# Two helices against a GNAT-fold acetyltransferase: worked changes at the interface

The target is a GNAT family N-acetyltransferase from Ruoffia, a member of a large group of enzymes that move acetyl groups from acetyl-CoA to their substrates. The binder is an 85-residue minibinder. No binding measurement informs this document: every structure and every outcome is computed.

Target sequence: MLISSKNKNEKIILGLLSYTYDDEKANLSEMSNLLESYREDPNFDILLYKNDESDNFIGLICIEKNTLESQNEDTPSSTTIIIHRIAVVPSFRDEGIGYKMYELLRKQHPNATVIGSMNTVDILAKWSTKYNQSL

Starting design: NEEDEEEIEELEEELEPLDLAFDVAYQIARKIDRIIKKLRKSDDDDDKELAEFLFKILKILMDILQKLDDKIDEIKEKIEKVKKK

Structure prediction before any mutation:
């Protein structure tokens, strides 16, 4: 299950974000500022992944959702979702949790274009190909 | 607003030990996670069996962390409600 974390789960989010840094010197101030910016901007959200068998949050994705409203009523609005960060507790990585989060995001937003950022483009390309082949 | 300030102080005092407990428990979870990773890379079947036992322990610890996070969130919501009176 992939759910929005707006205004909740601050401690869990900080814990999971610490895995996205190269070393144990994940700067708590930098992570807190990142979380605050995601809370303040309605286009940004941090989604949390729950294991189906428990209420444990073991993964997160940080997204930016942009909707371009149609200037013409005949043309539908378009939505782009950029995945900026992906974190999974490392011992769960061999269970395909990263792809499962991507899959759930695509299913929750079937009309959105889902892409990676500079940090995620390579893995997102692989997951996009896998997802499109599975349709 | 002195009653409100006293209520916030009491809630913050309740929050402090939970916040500390979460941080300590999460540090332990990260250490267990690193040990599991090393054991899973071993060719020794006993090491792989130990890794899966520790993985069960990690899942229990993650449940505890989730419950701590839920309680922390509950207290923070109470503080925000008092501030908005």
């Amino acid at each position: 299950m992939l759910i929005s974390s707006k205004n909740k789960n601050e401690k869990i989010i900080l814990g999971l974000l610490s895995y996205t840094y190269d070393d144990e010197k994940a700067n708590l101030s930098e992570m807190s500022n990142l979380l605050e910016s995601y809370r303040e901007d309605p286009n940004f959200d941090i989604l949390l992944y729950k294991n189906d068998e428990s209420d444990n949050f073991i993964g997160l994705i940080c997204i930016e959702k942009n909707t371009l409203e149609s200037q013409n009523e005949d043309t539908p609005s378009s939505t782009t979702i950029i995945i900026h960060r992906i974190a999974v507790v490392p011992s769960f990585r061999d269970e395909g949790i990263g792809y499962k989060m991507y899959e759930l995001l695509r299913k929750q937003h079937p009309n959105a274009t889902v892409i990676g950022s500079m940090n995620t483009v390579d893995i997102l390309a692989k997951w996009s190909t896998k997802y499109n082949q599975s349709l | 607003n002195e009653e409100d300030e006293e209520e916030i102080e009491e809630l913050e005092e309740e929050l402090e030990p939970l916040d500390l407990a979460f941080d300590v428990a999460y540090q332990i979870a990260r250490k267990i996670d690193r040990i599991i990773k090393k054991l899973r890379k071993s060719d020794d079947d006993d090491d792989k069996e130990l890794a899966e036992f520790l993985f069960k322990i990690l899942k229990i610890l993650m449940d505890i962390l989730q419950k701590l996070d839920d309680k922390i969130d509950e207290i923070k919501e109470k503080i925000e409600k008092v501030k908005k009176k």

In the starting model, two binder helices lie across the target. Helix 1 places D19 and D23 beside the target's K11, F22 over K11 and I12, and Y26 and R30 near G15, S18 and Y19. Further along, D33, I36 and R40 meet P90 and S91. Helix 2 runs from F55 and K59, near S91 and F92, past M62, D63 and Q66 at N56 and F57, to D69, I72, D73 and K76 along K8 to I12.

Each round below compares a set of changes with the working design, which is the best design so far. At first, that is the starting design.

## Y26F + R30K + D63T

Could Y26F + R30K + D63T, two changes on helix 1 and one on helix 2, weaken the interaction with the target?

Prediction: Unlikely; it should strengthen it. All three changes enter the working design. Y26 hydrogen-bonds to the backbone of the target's G15 and L16 and rests on G15 and Y19; F26 keeps only the resting contact. K30 holds R30's hydrogen bond to S18 and its place against Y19. T63 keeps a side-chain hydrogen bond to N56, though the one from the binder's own backbone goes. The contact list shows losses and no gains, so it does not explain the improvement, and the three changes cannot be separated.

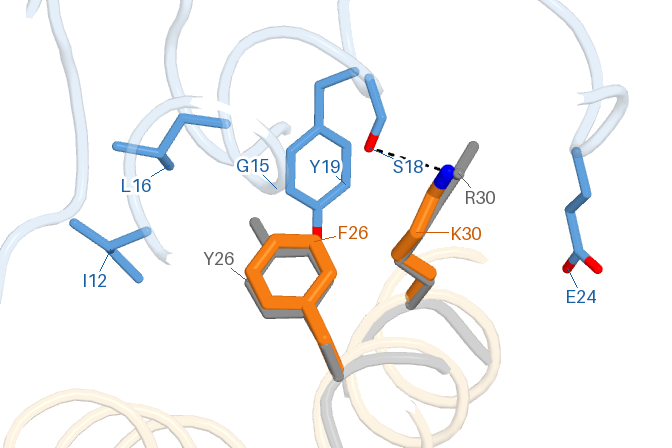
Y26F and R30K on the binder, with target residues I12, G15, L16, S18, Y19 and E24; the old side chains are gray, the new ones orange and the target's residues blue. These views use one predicted model apiece and draw its polar contacts as dashes; only those that persist from model to model count as bonds in the text.

## F26R + R34Q + D73P

Give a verdict on F26R + R34Q + D73P, which touch both helices: tighter, looser, or same binding?

Prediction: Looser, by a wide margin. The working design stays as it was. F26 leaves G15 and Y19, and R26 forms a salt bridge with the target's E24 instead. R34 had only a faint contact with the target's D23, and Q34 has none. On helix 2, D73 loses its hydrogen bond to the backbone of N9, and the K76 salt bridge with E10 disappears too. Proline fits poorly inside a helix, which may be part of the cost, but the three changes came together.

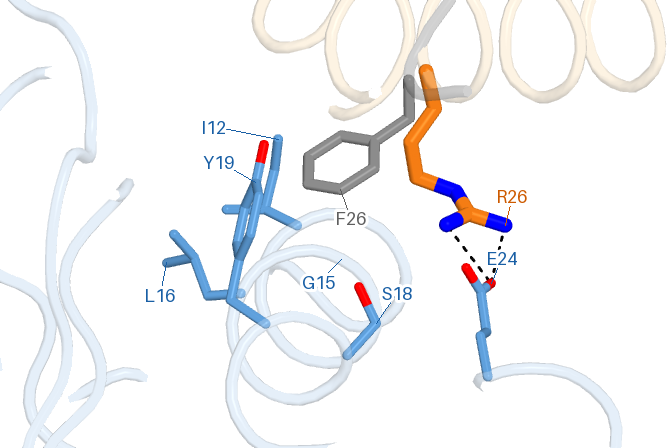
F26R on the binder, with target residues I12, G15, L16, S18, Y19 and E24.

## D19E + D69Y

Indicate whether D19E + D69Y, one change on each helix, raises, lowers, or preserves binding to the target.

Prediction: Lowers it, by a large step. Neither change is kept. In the working design, D19 pairs with the oppositely charged K11, while D69 hydrogen-bonds to N9 and to the backbone of I12. With E19 and Y69, the model no longer places the binder with confidence, so there are no new contacts to read. Glutamate keeps the charge of aspartate, whereas tyrosine is far bulkier than the residue it replaces; that makes position 69 the likelier source of trouble, though this round cannot prove it.

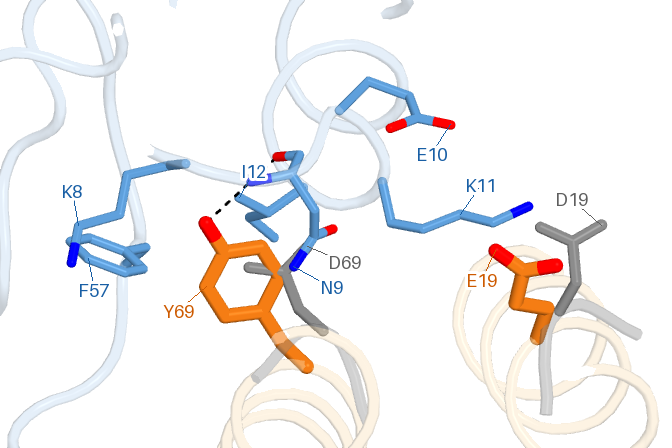
D69Y and D19E on the binder, with target residues K8, N9, E10, K11, I12 and F57.

## R40L + D69L

If R40L + D69L were the only difference from the working design, would binding remain the same?

Prediction: No, it would decrease, and greatly. The working design is unchanged. R40, late in helix 1, hydrogen-bonds to the backbone of S91; D69, on helix 2, does the same with I12 and also bonds to N9. Leucine's side chain can form no hydrogen bonds, so both anchors would be lost, a plausible reason for the drop. The model again gives no trustworthy placement, and the two changes share the blame.

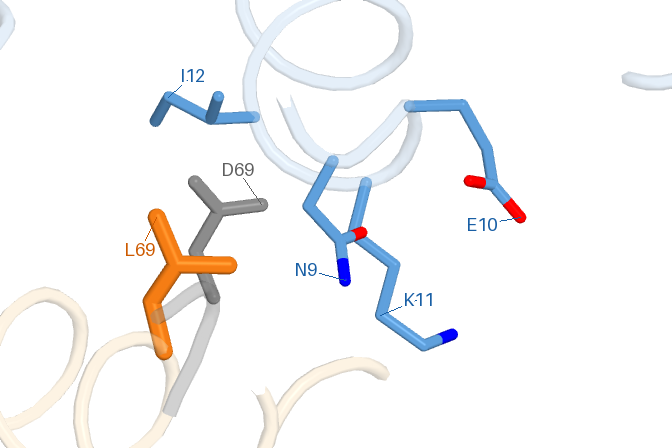
D69L on the binder, with target residues N9, E10, K11 and I12.

## K37M + Q66N

Could K37M + Q66N weaken the interaction with the target?

Prediction: Unlikely; it should strengthen it. Both changes are carried forward. K37, on helix 1, has no steady contact, while M37 rests against P90. On helix 2, Q66 touches F57; N66 touches N56 and F57 and adds a hydrogen bond to the backbone of F57. M62 gives up its contact with N56. Swapping a charged side chain for a nonpolar one beside proline probably helps, but the gain belongs to the pair.

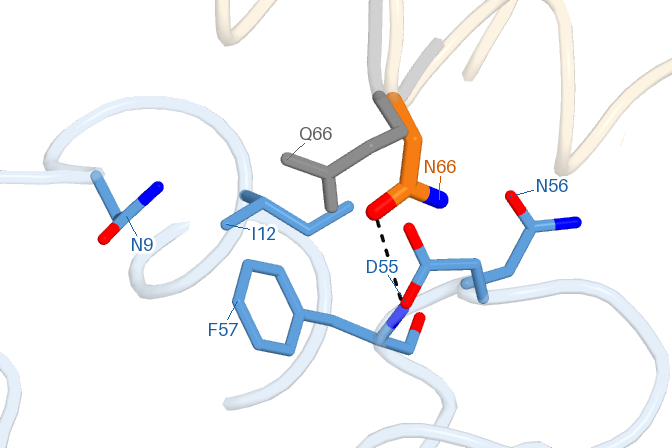
Q66N on the binder, with target residues N9, I12, D55, N56 and F57.

## E52A + K59T

Give a verdict on E52A + K59T, both on helix 2: tighter, looser, or same binding?

Prediction: About the same. The working design is kept without them. E52 has no steady contact, and neither does A52. K59 lies along F92, while the shorter T59 has only faint contacts with S54, N56 and F92. Nearby, L58 gains a contact with F92 and D33 gains a backbone hydrogen bond to S91, which may offset the loss.

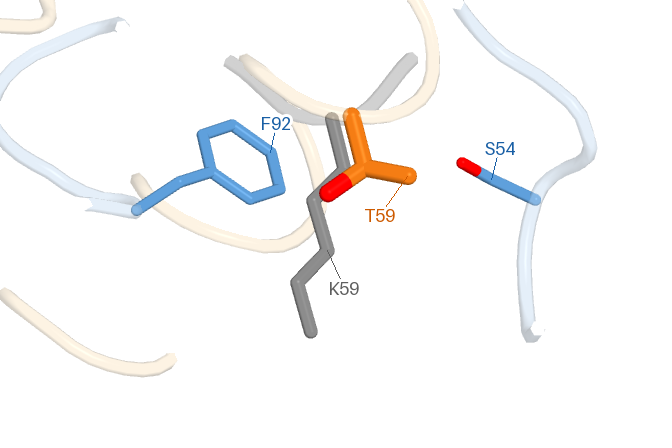
K59T on the binder, with target residues S54 and F92.

## M62H + D69E + D73A

Indicate whether M62H + D69E + D73A, all on helix 2, raises, lowers, or preserves binding to the target.

Prediction: Lowers it, by a large step. None of the three is kept. M62 sits on V89, and H62 moves to N56. E69 still reaches the backbone of I12, and now K11's as well, but loses the hydrogen bond to N9. D73 hydrogen-bonds to N9, side chain and backbone; A73, with no polar group to offer, has no steady contact. That last loss is the clearest, though the blame cannot be divided.

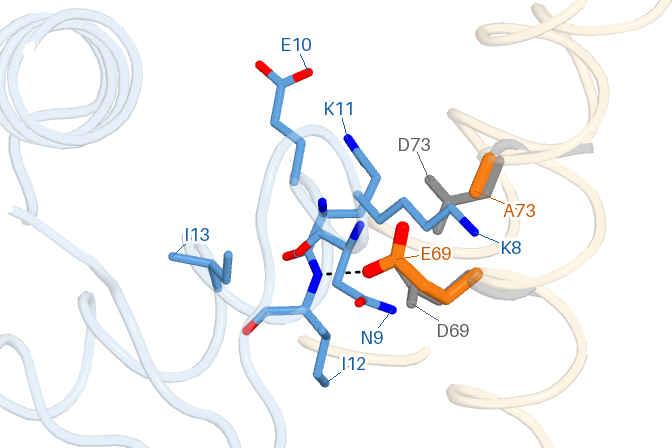
D69E and D73A on the binder, with target residues K8, N9, E10, K11, I12 and I13.

## F22Y + R40E

If F22Y + R40E, both on helix 1, were the only difference from the working design, would binding remain the same?

Prediction: No, it would decrease, and greatly. The working design stands. F22 rests on K11 and I12, while Y22 keeps only K11. R40 loses its hydrogen bond to the backbone of S91, and E40 finds no steady contact. The contact between I36 and S91 goes as well. Reversing the charge at 40 and adding a polar group at 22 both look unhelpful here, but they were changed together.

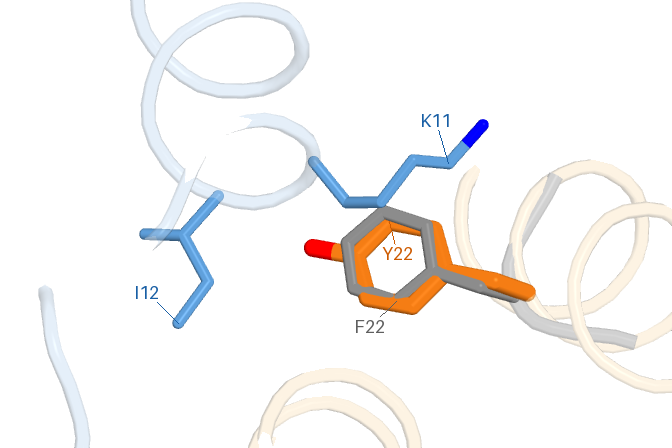
F22Y on the binder, with target residues K11 and I12.

## F26S + L58V

Could F26S + L58V, one change on each helix, weaken the interaction with the target?

Prediction: Unlikely; it should stay similar. The working design keeps F26 and L58. F26 covers G15 and Y19, while the small S26 only grazes G15. L58 and V58 both have faint contacts near S91 and F92. D33 picks up contacts with Y19 and S91, which may compensate. The ring at 26 seems to matter less than its size suggests.

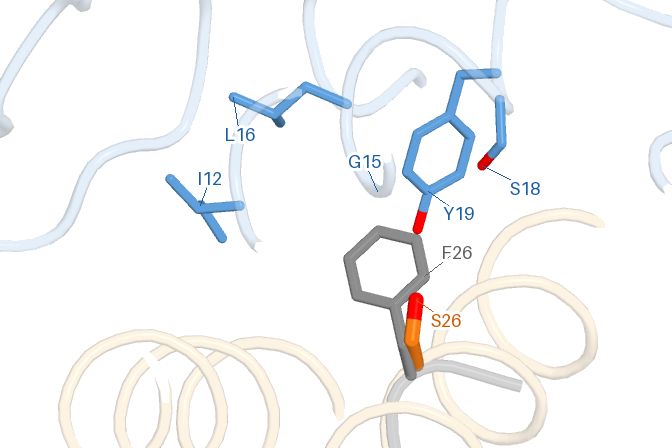
F26S on the binder, with target residues I12, G15, L16, S18 and Y19.

## F26N + D69N

Give a verdict on F26N + D69N, one change on each helix: tighter, looser, or same binding?

Prediction: Tighter. Both changes join the working design. F26 gives up G15 and Y19, and N26 hydrogen-bonds to S18 instead. N69 keeps all of D69's contacts: hydrogen bonds to N9 and the backbone of I12, and a place against I12. K30 now bonds to the backbone of S18, and D33 also touches Y19. A polar side chain facing a serine is a sensible match, but the round does not show which change does more.

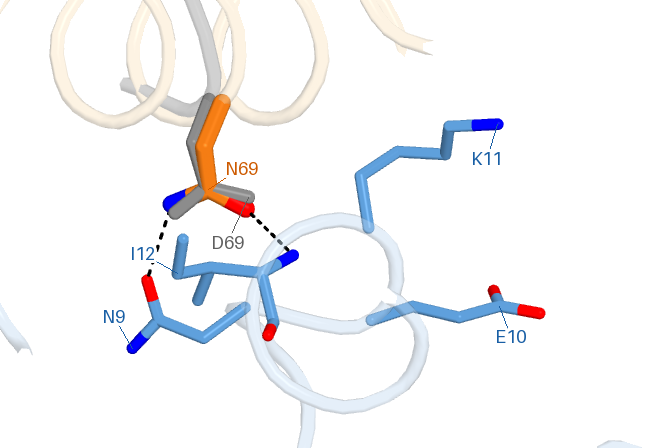
D69N on the binder, with target residues N9, E10, K11 and I12.

## Q27K + D33H

Indicate whether Q27K + D33H, both on helix 1, raises, lowers, or preserves binding to the target.

Prediction: Lowers it. The working design is not altered. Q27 hydrogen-bonds to E24, but K27 makes no steady contact, despite its opposite charge. D33 touches Y19 and P90 and bonds to both the side chain and the backbone of S91. H33 keeps P90 and the side-chain bond only. The lost backbone bond is a likely contributor.

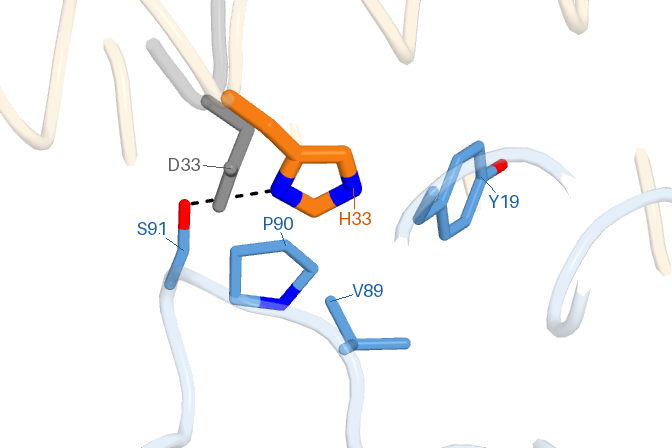
D33H on the binder, with target residues Y19, V89, P90 and S91.

## K30R + N66Q

If K30R + N66Q were the only difference from the working design, would binding remain the same?

Prediction: Yes, it would remain about the same. The working design keeps K30 and N66. On helix 1, R30 holds K30's contacts with S18 and Y19 and adds a hydrogen bond to the backbone of Y21. On helix 2, N66 touches N56 and bonds to the backbone of F57, while Q66 bonds to N9 and rests on I12 and F57. Each new side chain finds comparable partners, which fits the flat result.

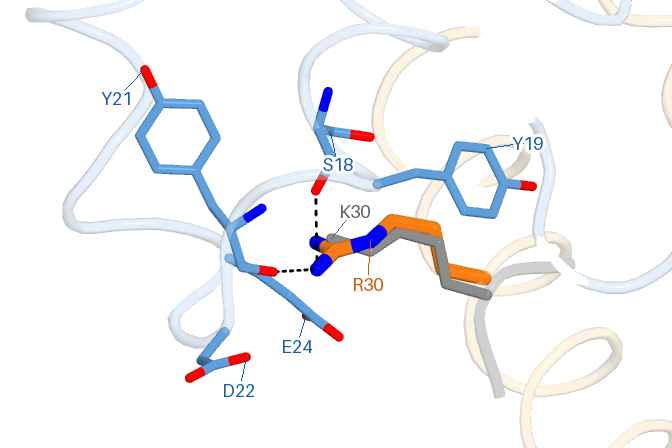
K30R on the binder, with target residues S18, Y19, Y21, D22 and E24.

## D19Y + M62I

Could D19Y + M62I, one change on each helix, weaken the interaction with the target?

Prediction: Unlikely; it should stay similar. Neither change is adopted. D19 forms a salt bridge with K11, and the binder's new Y19 lies against that lysine instead. I62 keeps M62's contacts with V89 and F92 and adds N56. One nonpolar side chain replaces another at 62, so little change there is unsurprising.

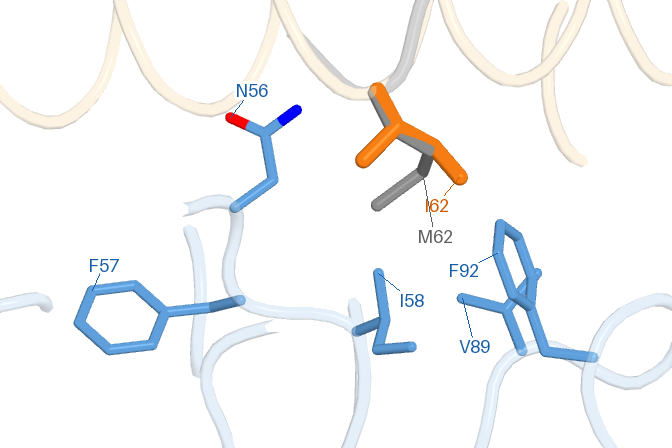
M62I on the binder, with target residues N56, F57, I58, V89 and F92.

## F55Q + N69W

Give a verdict on F55Q + N69W, both on helix 2: tighter, looser, or same binding?

Prediction: Looser, by a wide margin. The working design stays put. F55 rests on S91 and F92; Q55 keeps S91, with a hydrogen bond, but loses F92. W69 touches more of the target than N69 does, reaching K8, N9, I12, L48 and F57, yet loses the hydrogen bond to the backbone of I12. Replacing an aromatic ring with a polar chain beside F92 probably hurts. The added contacts of W69 do not explain the size of the drop.

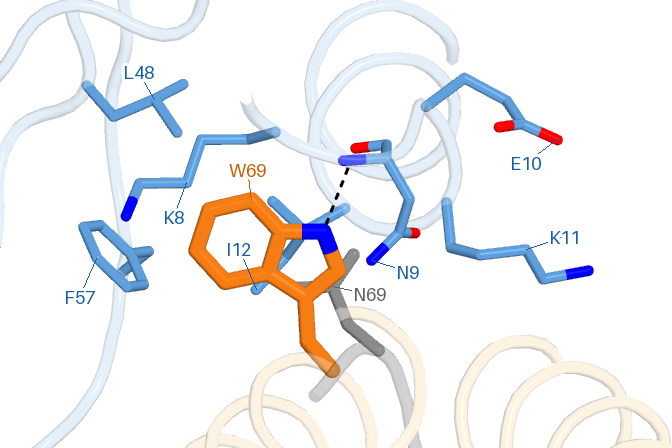
N69W on the binder, with target residues K8, N9, E10, K11, I12, L48 and F57.

## N66Q + N69D

Indicate whether N66Q + N69D, both on helix 2, raises, lowers, or preserves binding to the target.

Prediction: Lowers it. N66 and N69 remain in the working design. Q66 still bonds to the backbone of F57 and adds that of D55. D69 keeps N9 but loses the hydrogen bond to the backbone of I12. Nearby, M62 leaves V89 and F92 for N56. Since N66Q came with no clear loss beside K30R, N69D is the likelier cause, though the pairing leaves doubt.

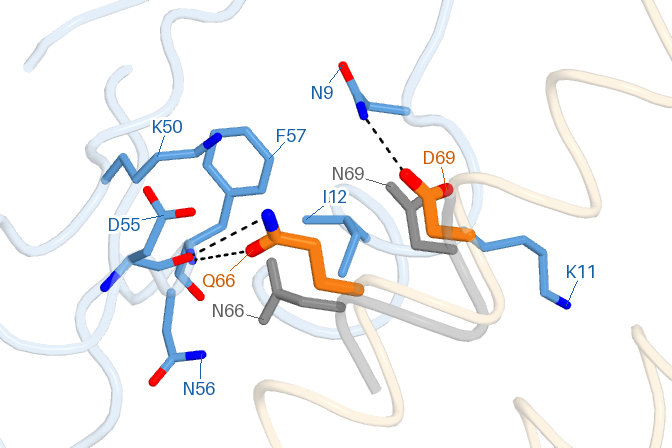
N69D and N66Q on the binder, with target residues N9, K11, I12, K50, D55, N56 and F57.

## F55A + N69S

If F55A + N69S, both on helix 2, were the only difference from the working design, would binding remain the same?

Prediction: No, it would decrease. The working design keeps F55 and N69. A55 is too small to replace the ring and has no steady contact with S91 or F92. S69 still bonds to the backbone of I12 but loses N9. K59 gains a salt bridge with E95, evidently not enough to compensate. Both losses are plausible causes, and they cannot be told apart.

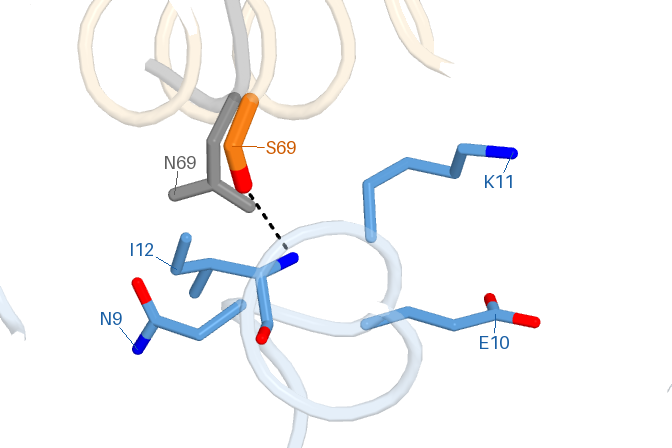
N69S on the binder, with target residues N9, E10, K11 and I12.

## D33V + K59Y

Could D33V + K59Y, one change on each helix, weaken the interaction with the target?

Prediction: Yes, it likely weakens it. Both changes are dropped. D33 loses its hydrogen bonds to S91 and its contact with Y19; V33 keeps only P90. K59 leaves F92, and Y59 bonds to S54 instead. Valine's side chain cannot hydrogen-bond, which probably accounts for part of the loss.

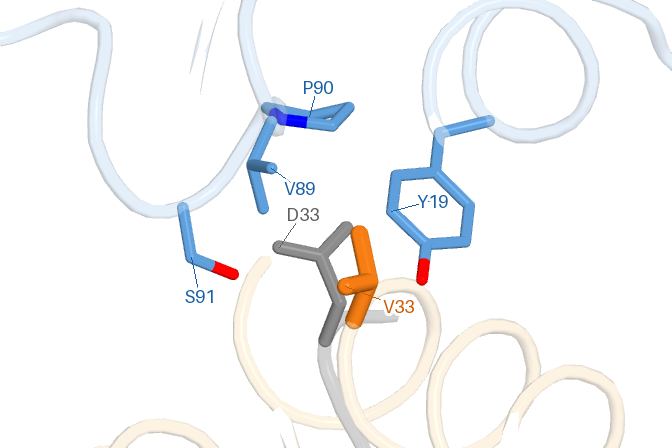
D33V on the binder, with target residues Y19, V89, P90 and S91.

## D19M + R34A

Give a verdict on D19M + R34A, both on helix 1: tighter, looser, or same binding?

Prediction: About the same. The working design is retained. D19's salt bridge with K11 gives way to M19 lying against the same residue. Neither R34 nor A34 has a steady contact. Contact with the lysine's carbon chain may make up for the lost charge pairing.

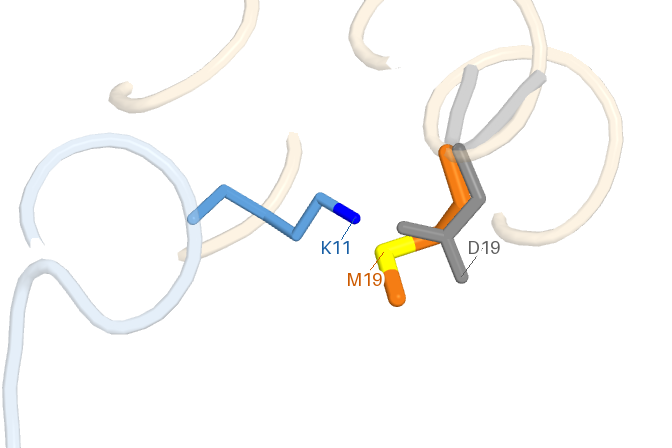
D19M on the binder, with target residue K11.

## Q27V + N66Q

Indicate whether Q27V + N66Q, one change on each helix, raises, lowers, or preserves binding to the target.

Prediction: Preserves it, more or less. The working design keeps Q27 and N66. V27 loses the hydrogen bond to E24 and has no steady contact. Q66 exchanges the backbone of F57 for a hydrogen bond to N9 and contacts with I12 and F57. The K76 salt bridge with E10 also drops out, so these polar contacts at the edge seem to carry little weight.

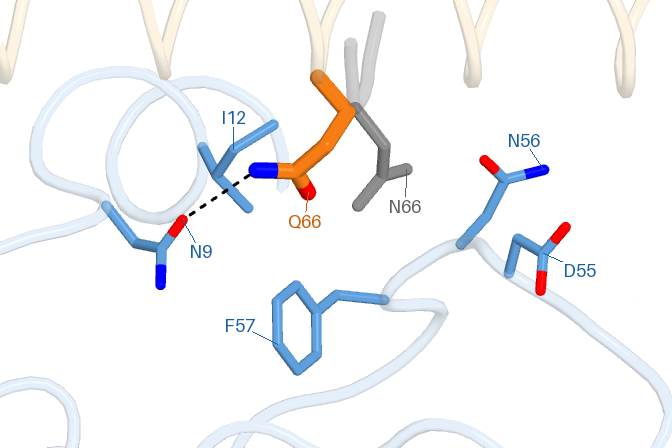
N66Q on the binder, with target residues N9, I12, D55, N56 and F57.

## The best design

The best design carries Y26N + R30K + K37M + D63T + Q66N + D69N relative to the start, and is predicted to bind far better than the start.

Final design: NEEDEEEIEELEEELEPLDLAFDVANQIAKKIDRIIMKLRKSDDDDDKELAEFLFKILKILMTILNKLNDKIDEIKEKIEKVKKK

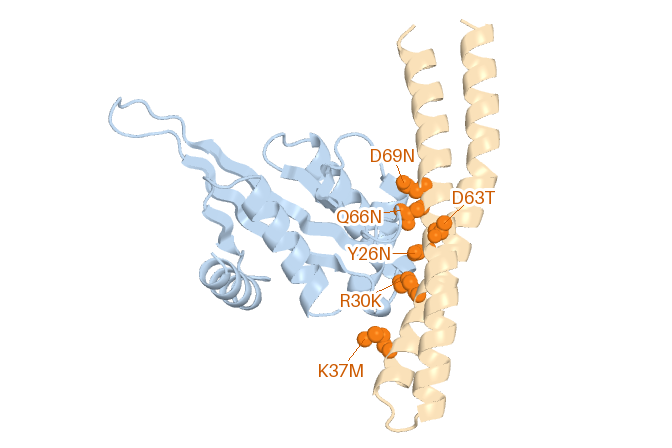
The whole final complex, with the target in pale blue, the binder in pale orange and the side chains that differ from the start as orange spheres.

## What this target wants from a binder

On helix 2, the predictions favor a compact polar side chain at 69 that reaches both N9 and the backbone of I12. Asparagine does best; tyrosine, leucine, glutamate, tryptophan, aspartate and serine all appear in weaker designs, though always beside other changes. Aspartate at 73 looks worth keeping for its bond to N9, since proline and alanine both came with large losses. An aromatic ring at 55 suits S91 and F92 better than glutamine or alanine, with the caveat that 69 changed each time.

On helix 1, the predictions favor aspartate at 33, bonded to S91, and arginine at 40, bonded to the same residue's backbone. Histidine and valine at 33, and leucine and glutamate at 40, all accompany losses. Phenylalanine at 22 seems preferable to tyrosine, on one shared test. At 26, asparagine facing S18 is part of the best design, serine was tolerated in place of phenylalanine, and arginine came with a large loss.

Other places are more forgiving. Position 19 accepts a salt bridge or a nonpolar contact with K11, 62 accepts methionine or isoleucine, 30 accepts lysine or arginine, and 66 accepts asparagine or glutamine when 69 is left alone. Methionine at 37, beside P90, came with a gain. D23, I36, I72 and K76 were never varied, so their worth is inferred from contacts alone. What to avoid is removing the hydrogen bonds to N9, I12 and S91, or counting on extra contact area to replace them.